A binder for this site on the Fic protein (filamentation induced by cAMP) from Halobacteria has a mixed chemical problem to solve. The surface places aromatic and aliphatic side chains among acidic and basic ones, and spans strands, loops and helices.

The target sequence is: MVAVLSAWCAVTDNEAHQRANLTVDLREDYQQRYQSERSGNILQLVMQLFEDPYLDVNTAADWLDVEYSTENRLVGQLEEDGILEELTRKKRNRFYRASEVFEIINKPIDQL

The starting design, a 91-residue minibinder, is: SESEREKEEEEAIEEMENITEGLIDLIEEALDVKDDDELSKKEKKKKKKEIRKKAKKLKKLFKKYKKHLKGKPSAYIEPLLLFKHLAKLLA

The predicted pose of the binder on its target:
């Protein structure tokens, strides 16, 4: 179950369906944006954000079984594209939030 | 009174923001421990235990203030997700 649905499972069925539809639409948008990338790594990374909208470079590199420098480039691309927002100000072990995914979880349904 | 409930709610929202900032700090600490190749296995275990103690203090505050935010899950969802993420890093 994606993080969006888990966080809201105590709300009404209508709100749960609306958030699920928004989640599907956002996943399709991200898939369309990244499906033609030379490597499948960036697509796998963005799809993982729907399971957990928080990410650090080392954990993502381990998950994808890639070198740290490769993962750091992918995260930087996603930050530049507006998919990820950095929450830390430190030089290393930077930590990010997928803000569009988080907003589907967090905002009142009438503001989405 | 309604005014007192509104003040308690505003305080709880502010405290959830403080808890969120504290959790991000603990996640940074956990990541520093994970990434530090100079630490022995025993030293990493000790540092993780210290982080868990700090997280337990934040969890007590979270439970205290969540009581004032019933019906407003948007006010506490982020710290809830961050506790989950921190638990994964410390496992």
């Amino acid at each position: 179950m994606v993080a969006v649905l888990s966080a809201w499972c105590a709300v009404t069925d209508n709100e749960a369906h609306q958030r699920a539809n928004l989640t599907v639409d956002l996943r399709e948008d991200y898939q369309q944006r990244y499906q033609s990338e030379r490597s499948g790594n960036i697509l796998q990374l963005v799809m993982q954000l729907f399971e957990d909208p928080y990410l650090d470079v080392n954990t993502a590199a381990d998950w994808l079984d890639v070198e740290y420098s490769t993962e750091n480039r992918l995260v930087g691309q996603l930050e530049e594209d507006g998919i990820l927002e950095e929450l830390t100000r430190k030089k290393r072990n930077r930590f990010y939030r997928a803000s569009e995914v988080f907003e589907i979880i967090n905002k009142p349904i009438d503001q989405l | 009174s309604e005014s007192e409930r509104e003040k308690e709610e505003e305080e709880a929202i502010e405290e959830m923001e403080n808890i969120t900032e504290g959790l991000i700090d603990l996640i940074e600490e956990a990541l520093d421990v994970k990434d530090d190749d100079e630490l022995s296995k025993k030293e990493k275990k000790k540092k993780k235990k210290e982080i868990r103690k700090k997280a337990k203090k934040l969890k007590k505050l979270f439970k205290k203030y969540k009581k004032h935010l019933k019906g407003k899950p948007s006010a506490y969802i982020e710290p809830l997700l961050l506790f989950k993420h921190l638990a994964k890093l410390l496992a």

The binder meets the target with its first and third helices. All structures and binding effects here are model predictions, so experiments might show something different. Each mutant is made from the current lead, the best design so far, and compared with it. Mutated positions always belong to the binder.

Problem: In the first helix, L31 rests against target D56 and N93. What does L to I at position 31 do?

Solution: Predicted affinity increases, and this mutant becomes the current lead. I31 keeps target D56 and touches R94 instead of N93, while neighboring binder D32 gains salt bridges to target K91 and R94. Isoleucine branches closer to the backbone, which may seat the helix better against this basic loop.

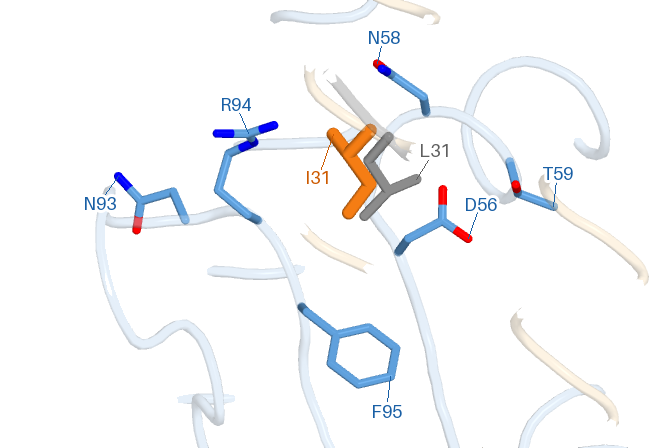
L to I at position 31 near target D56, N93 and R94, with the old side chain gray, the new one orange and target residues blue. The close-ups each come from a single predicted structure, whose polar contacts are dashed; the text goes by what most predictions agree on, which may be fewer bonds.

Problem: In the third helix, S74 touches target N106, and L81 lies against target Y54 and F102. How does the design respond to S to D at position 74 with L to M at position 81?

Solution: The mutant is inferior by the score. D74 meets target P108 instead, and M81 adds P53 to its aromatic partners. Binder P73 and I77 lose target W8, and I77 also loses I105. The start of this helix may have shifted, though either mutation could be responsible.

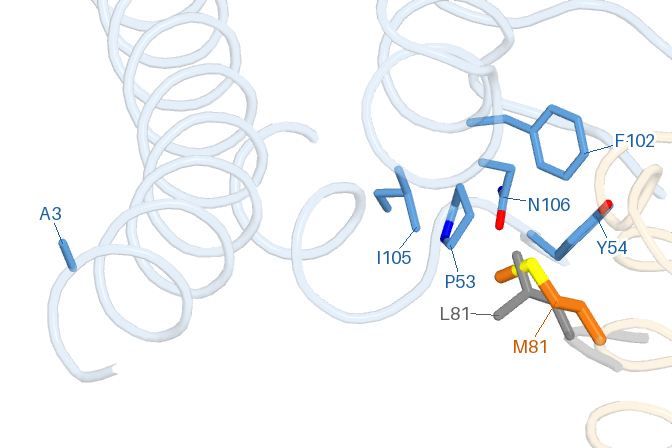
L to M at position 81, with target P53, Y54 and F102.

Problem: I27, in the first helix, contacts target F95, and S74 contacts target N106. What follows from I to F at position 27 plus S to E at position 74?

Solution: Predicted affinity decreases sharply. F27 still meets target F95, but E74 only grazes N106 and P108. Binder I31 loses target D56, and binder I77 loses W8 and I105. Added bulk or added charge could be disturbing the fit of both helices.

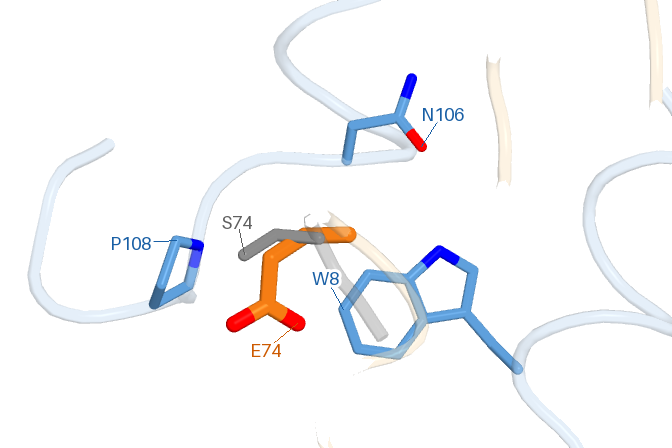
S to E at position 74, with target W8, N106 and P108.

Problem: E29, in the first helix, has no lasting contact with the target. Does E to Q at position 29 matter?

Solution: The score is about level, and the current lead stays. Q29 also has no steady partner, so the charge removed probably contributes little to the interface.

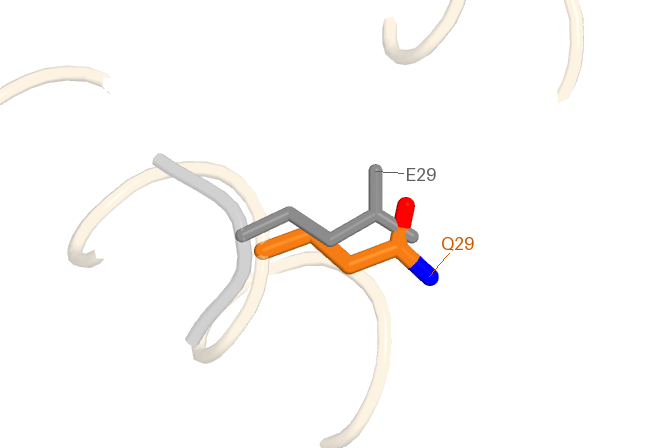
E to Q at position 29, with no target residue close enough to draw.

Problem: H85, in the third helix, hydrogen-bonds to target D52 and D56 while lying against Y54 and F95. What is the effect of H to I at position 85?

Solution: This mutation is predicted to diminish binding. I85 retains the aromatic contacts, but its side chain cannot hydrogen-bond to the aspartates, the likely cost. Elsewhere, binder K34 loses its salt bridge to target D62, and binder P73 and S74 lose target W8 and N106.

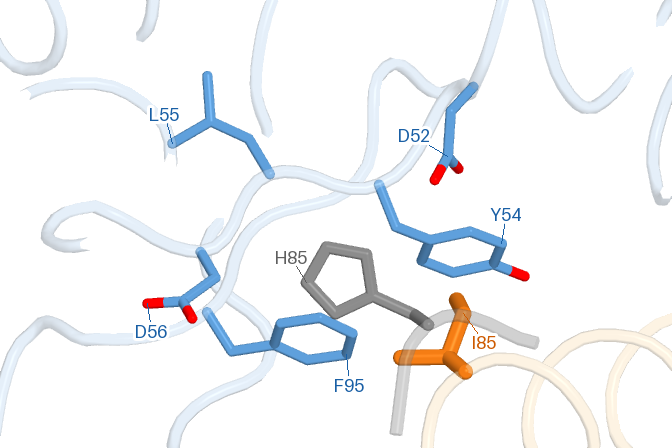
H to I at position 85, with target D52, Y54, D56 and F95.

Problem: With H85 bonded to those same target aspartates and touching the same rings, how does H to K at position 85 fare?

Solution: Predicted affinity is essentially unchanged, so histidine stays. K85 forms a salt bridge with target D52, hydrogen-bonds to the Y54 backbone and lies along Y54 and F95, although binder K34 again loses target D62. A carbon chain ending in a hydrogen-bond donor apparently covers both of histidine's roles.

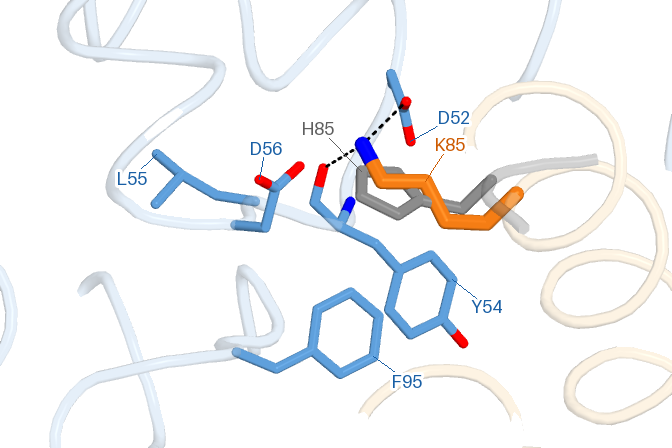
H to K at position 85, with target D52, Y54 and F95.

Problem: E78, in the third helix, hydrogen-bonds to target Y54, forms a salt bridge with R97 and presses against Y54 and F102. What happens with E to W at position 78?

Solution: The mutant is far inferior by the score. W78 touches both rings, but the hydrogen bond and salt bridge disappear. Binder P73, S74 and L81 also lose target W8, N106 and F102, respectively. Aromatic contact seems a poor substitute for the carboxylate.

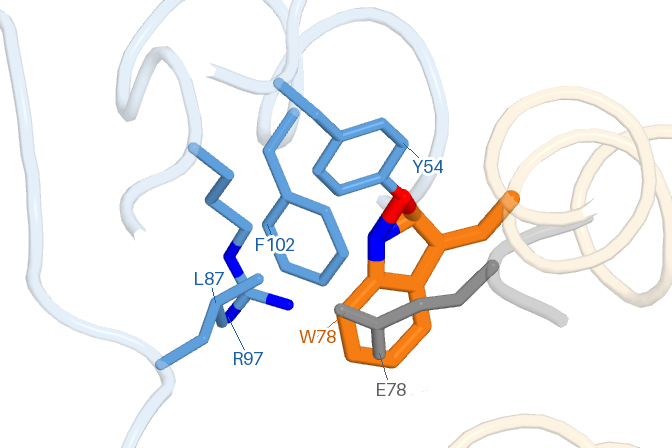
E to W at position 78, with target Y54, R97 and F102.

Problem: L82, in the third helix, nestles against target Y54 and F95. What does L to Y at position 82 bring?

Solution: Predicted affinity decreases steeply. The model cannot place the binder reliably, so there are no new contacts to interpret. One possibility is that a rigid, hydroxyl-tipped ring does not fit the space leucine fills.

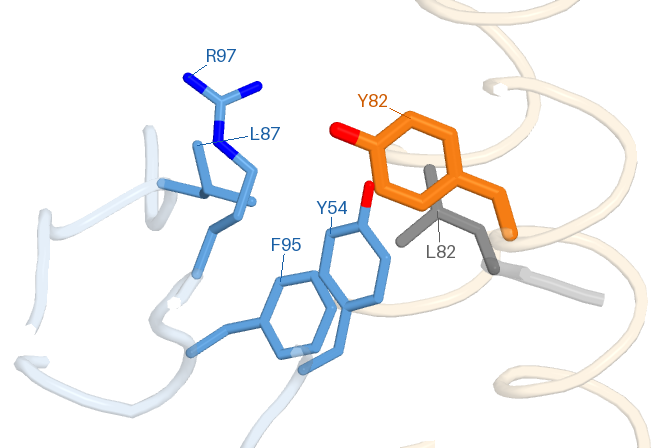
L to Y at position 82, with target Y54 and F95.

Problem: D35, in the first helix, hydrogen-bonds to target N58. How does D to L at position 35 compare?

Solution: The mutation is predicted to leave binding much as it was, and is not kept. L35 rests on target N58 and Y68, so new nonpolar contact may offset the lost hydrogen bond.

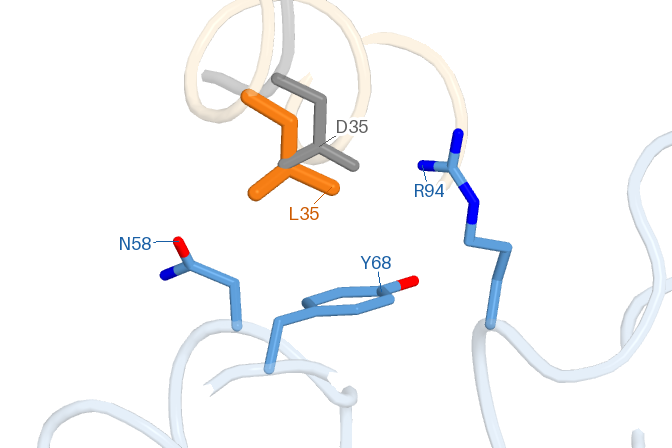
D to L at position 35, with target N58 and Y68.

Problem: The small S74 side chain touches target N106. What comes of S to R at position 74?

Solution: By the score, the mutant is inferior. R74 reaches target W8, N106 and P108, forms a salt bridge with E15 and hydrogen-bonds to the N106 backbone. It also comes close to target R19. That repulsion, or the cost of ordering a long side chain, may outweigh the added contacts.

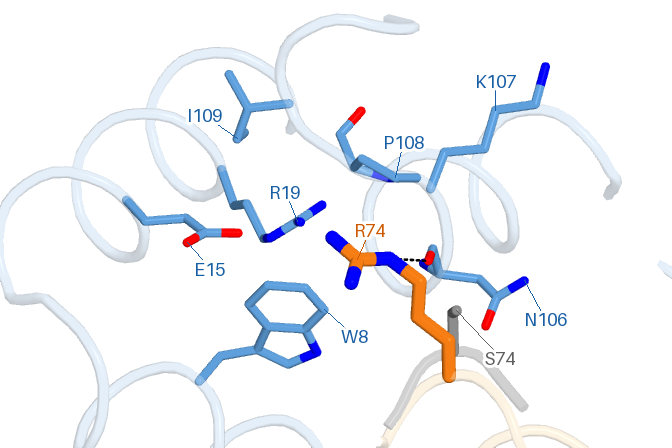
S to R at position 74, with target W8, E15, R19, N106 and P108.

Problem: E78 engages target Y54, R97 and F102, and L82 meets target Y54 and F95. What results from E to D at position 78 together with L to S at position 82?

Solution: The pair is predicted to diminish binding greatly, and no trustworthy bound arrangement emerges. Aspartate keeps the charge but has less reach, while serine gives up nonpolar surface. Either could undermine the interface.

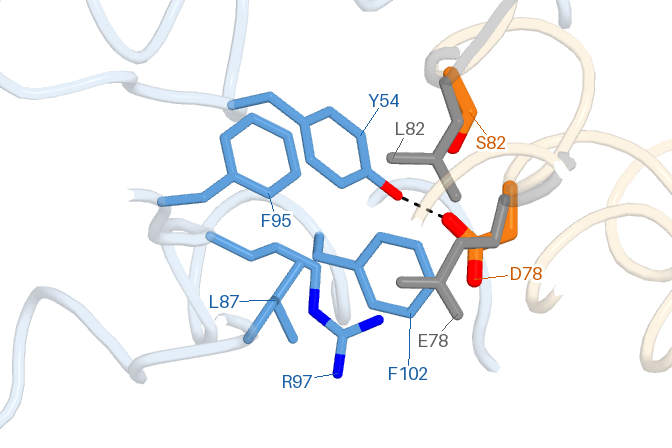
E to D at position 78 and L to S at position 82, with target Y54, F95, R97 and F102.

Problem: Given that E78 bonds to target Y54 and R97 and touches F102, what does E to R at position 78 do?

Solution: There is a large decrease in predicted affinity. R78 keeps only target F102, and binder S74, I77 and L81 lose target N106, W8 and F102, respectively. As with tryptophan, losing the carboxylate is the likely cause, perhaps compounded by a positive charge near target R97.

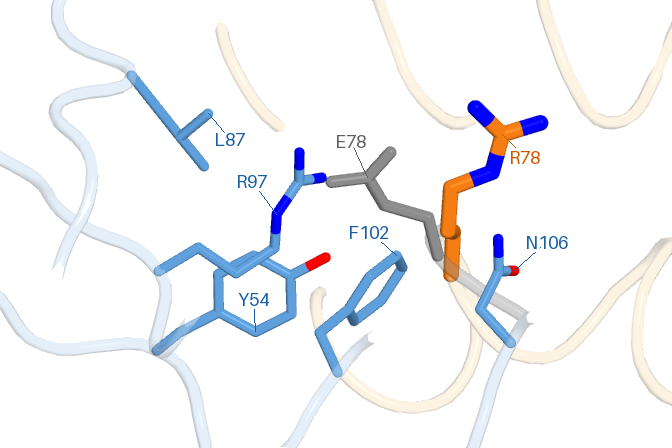
E to R at position 78, with target Y54, R97 and F102.

Problem: In the third helix, I77 contacts target A7, W8 and I105, while H85 bonds to target D52 and D56 and touches Y54 and F95. How does I to T at position 77 with H to Y at position 85 perform?

Solution: The combination is predicted to boost binding, and both mutations join I31 in the current lead. T77 trades the nonpolar contacts for a hydrogen bond to target N106, and binder P73 loses target W8. Y85 lies across target D52, Y54, L55 and F95, hydrogen-bonding to the side chain and backbone of D56. A ring bearing a donor plausibly suits this aromatic, acidic patch, but neither mutation is tested alone, so the credit cannot be divided.

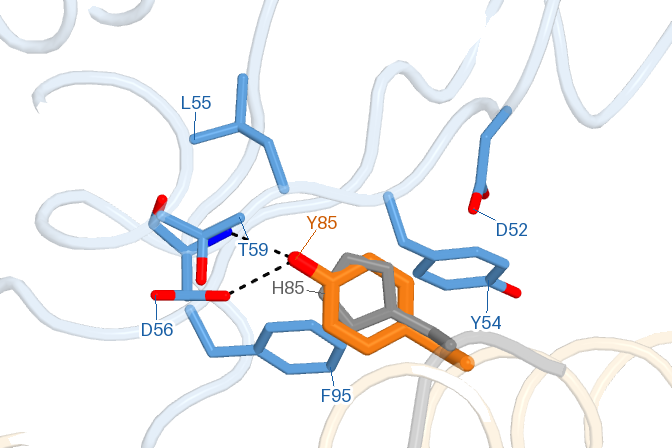
H to Y at position 85, with target D52, Y54, L55, D56 and F95.

Problem: S74 still touches target N106, while L80, on the same helix, has no steady partner. What about S to N at position 74 and L to M at position 80?

Solution: The score barely moves, and neither mutation is kept. N74 retains target N106, and M80 makes no lasting contact. Binder E28 gains a hydrogen bond to the target K91 backbone, and binder I31 reaches target F95, without evident benefit. A modest, neutral side chain seems acceptable at position 74.

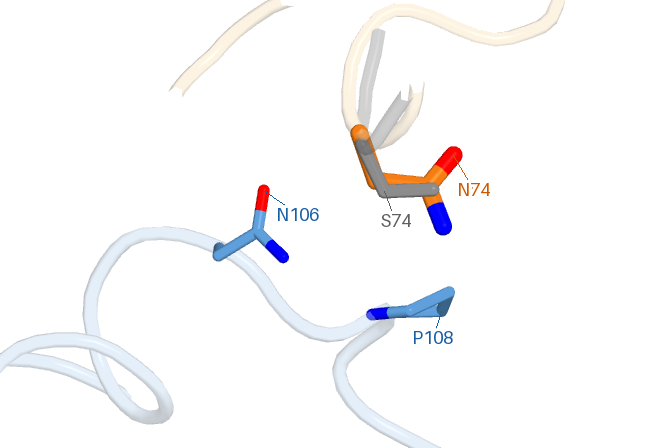
S to N at position 74, with target N106 and P108.

Problem: I13, early in the first helix, makes no consistent target contact. What is the effect of I to K at position 13?

Solution: Predicted affinity holds roughly steady, and the current lead stands. K13 likewise finds no partner, presumably because it lies away from the interface.

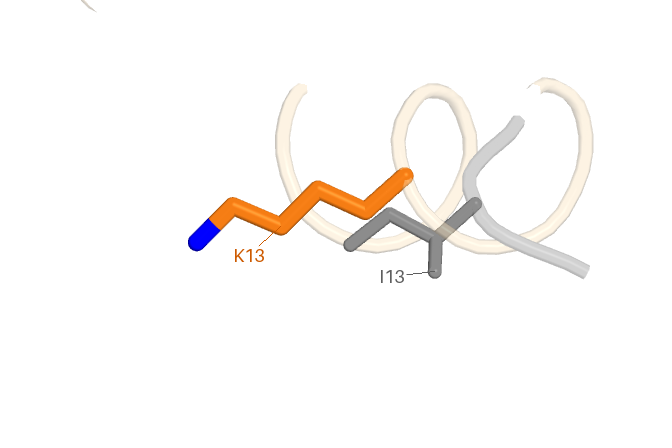
I to K at position 13, with no target residue close enough to draw.

Problem: E78 bonds to target Y54 and R97, and both E78 and L81 lie against target Y54 and F102. What follows from E to T at position 78 with L to F at position 81?

Solution: This mutant is inferior by the score. T78 only brushes target Y54, R97 and F102, while F81 meets P53, Y54 and I105 but gives up F102. The missing carboxylate fits the other results at position 78, though the larger ring may also contribute.

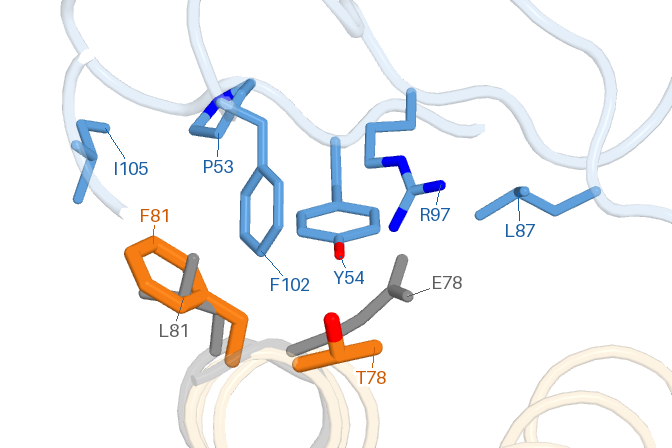
L to F at position 81 and E to T at position 78, with target P53, Y54, R97, F102 and I105.

The best design overall carries L to I at position 31, I to T at position 77 and H to Y at position 85. It is far superior to the start by the score, and its interface is predicted with confidence.

Its sequence is: SESEREKEEEEAIEEMENITEGLIDLIEEAIDVKDDDELSKKEKKKKKKEIRKKAKKLKKLFKKYKKHLKGKPSAYTEPLLLFKYLAKLLA

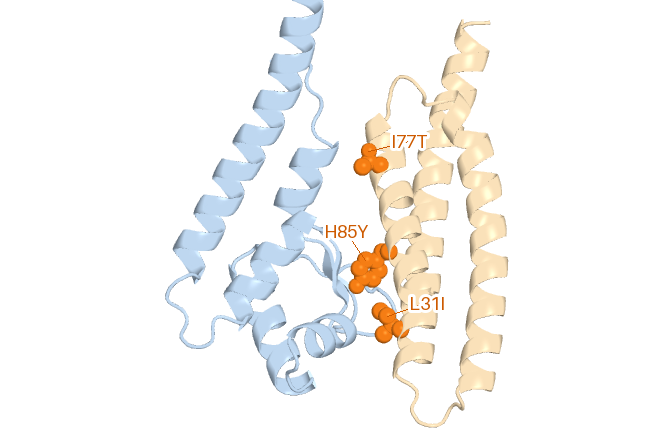
The final complex, with the target pale blue, the binder pale orange and side chains that differ from the start as orange spheres.

The predictions favor a third helix built around target Y54. They prefer glutamate at binder position 78 to bond with target Y54 and R97, and leucines at 81 and 82 against target Y54, F102 and F95. Position 85 appears to need both packing surface and a hydrogen-bond donor for the acidic patch at target D52 and D56. Tyrosine there does best, in company with threonine at 77 bonding to target N106.

On the first helix, the favored design puts isoleucines at 24, 27 and 31 against target L87, F95 and D56, respectively, with aspartate at 32 facing target K91 and R94. Binder positions 13, 29, 35 and 80 tolerate the substitutions tried.

The predictions argue against replacing binder E78, putting tyrosine at 82 or making 85 purely nonpolar. They also favor a small, neutral residue at 74, where every mutant carrying a charge fares worse, although only arginine is tested alone.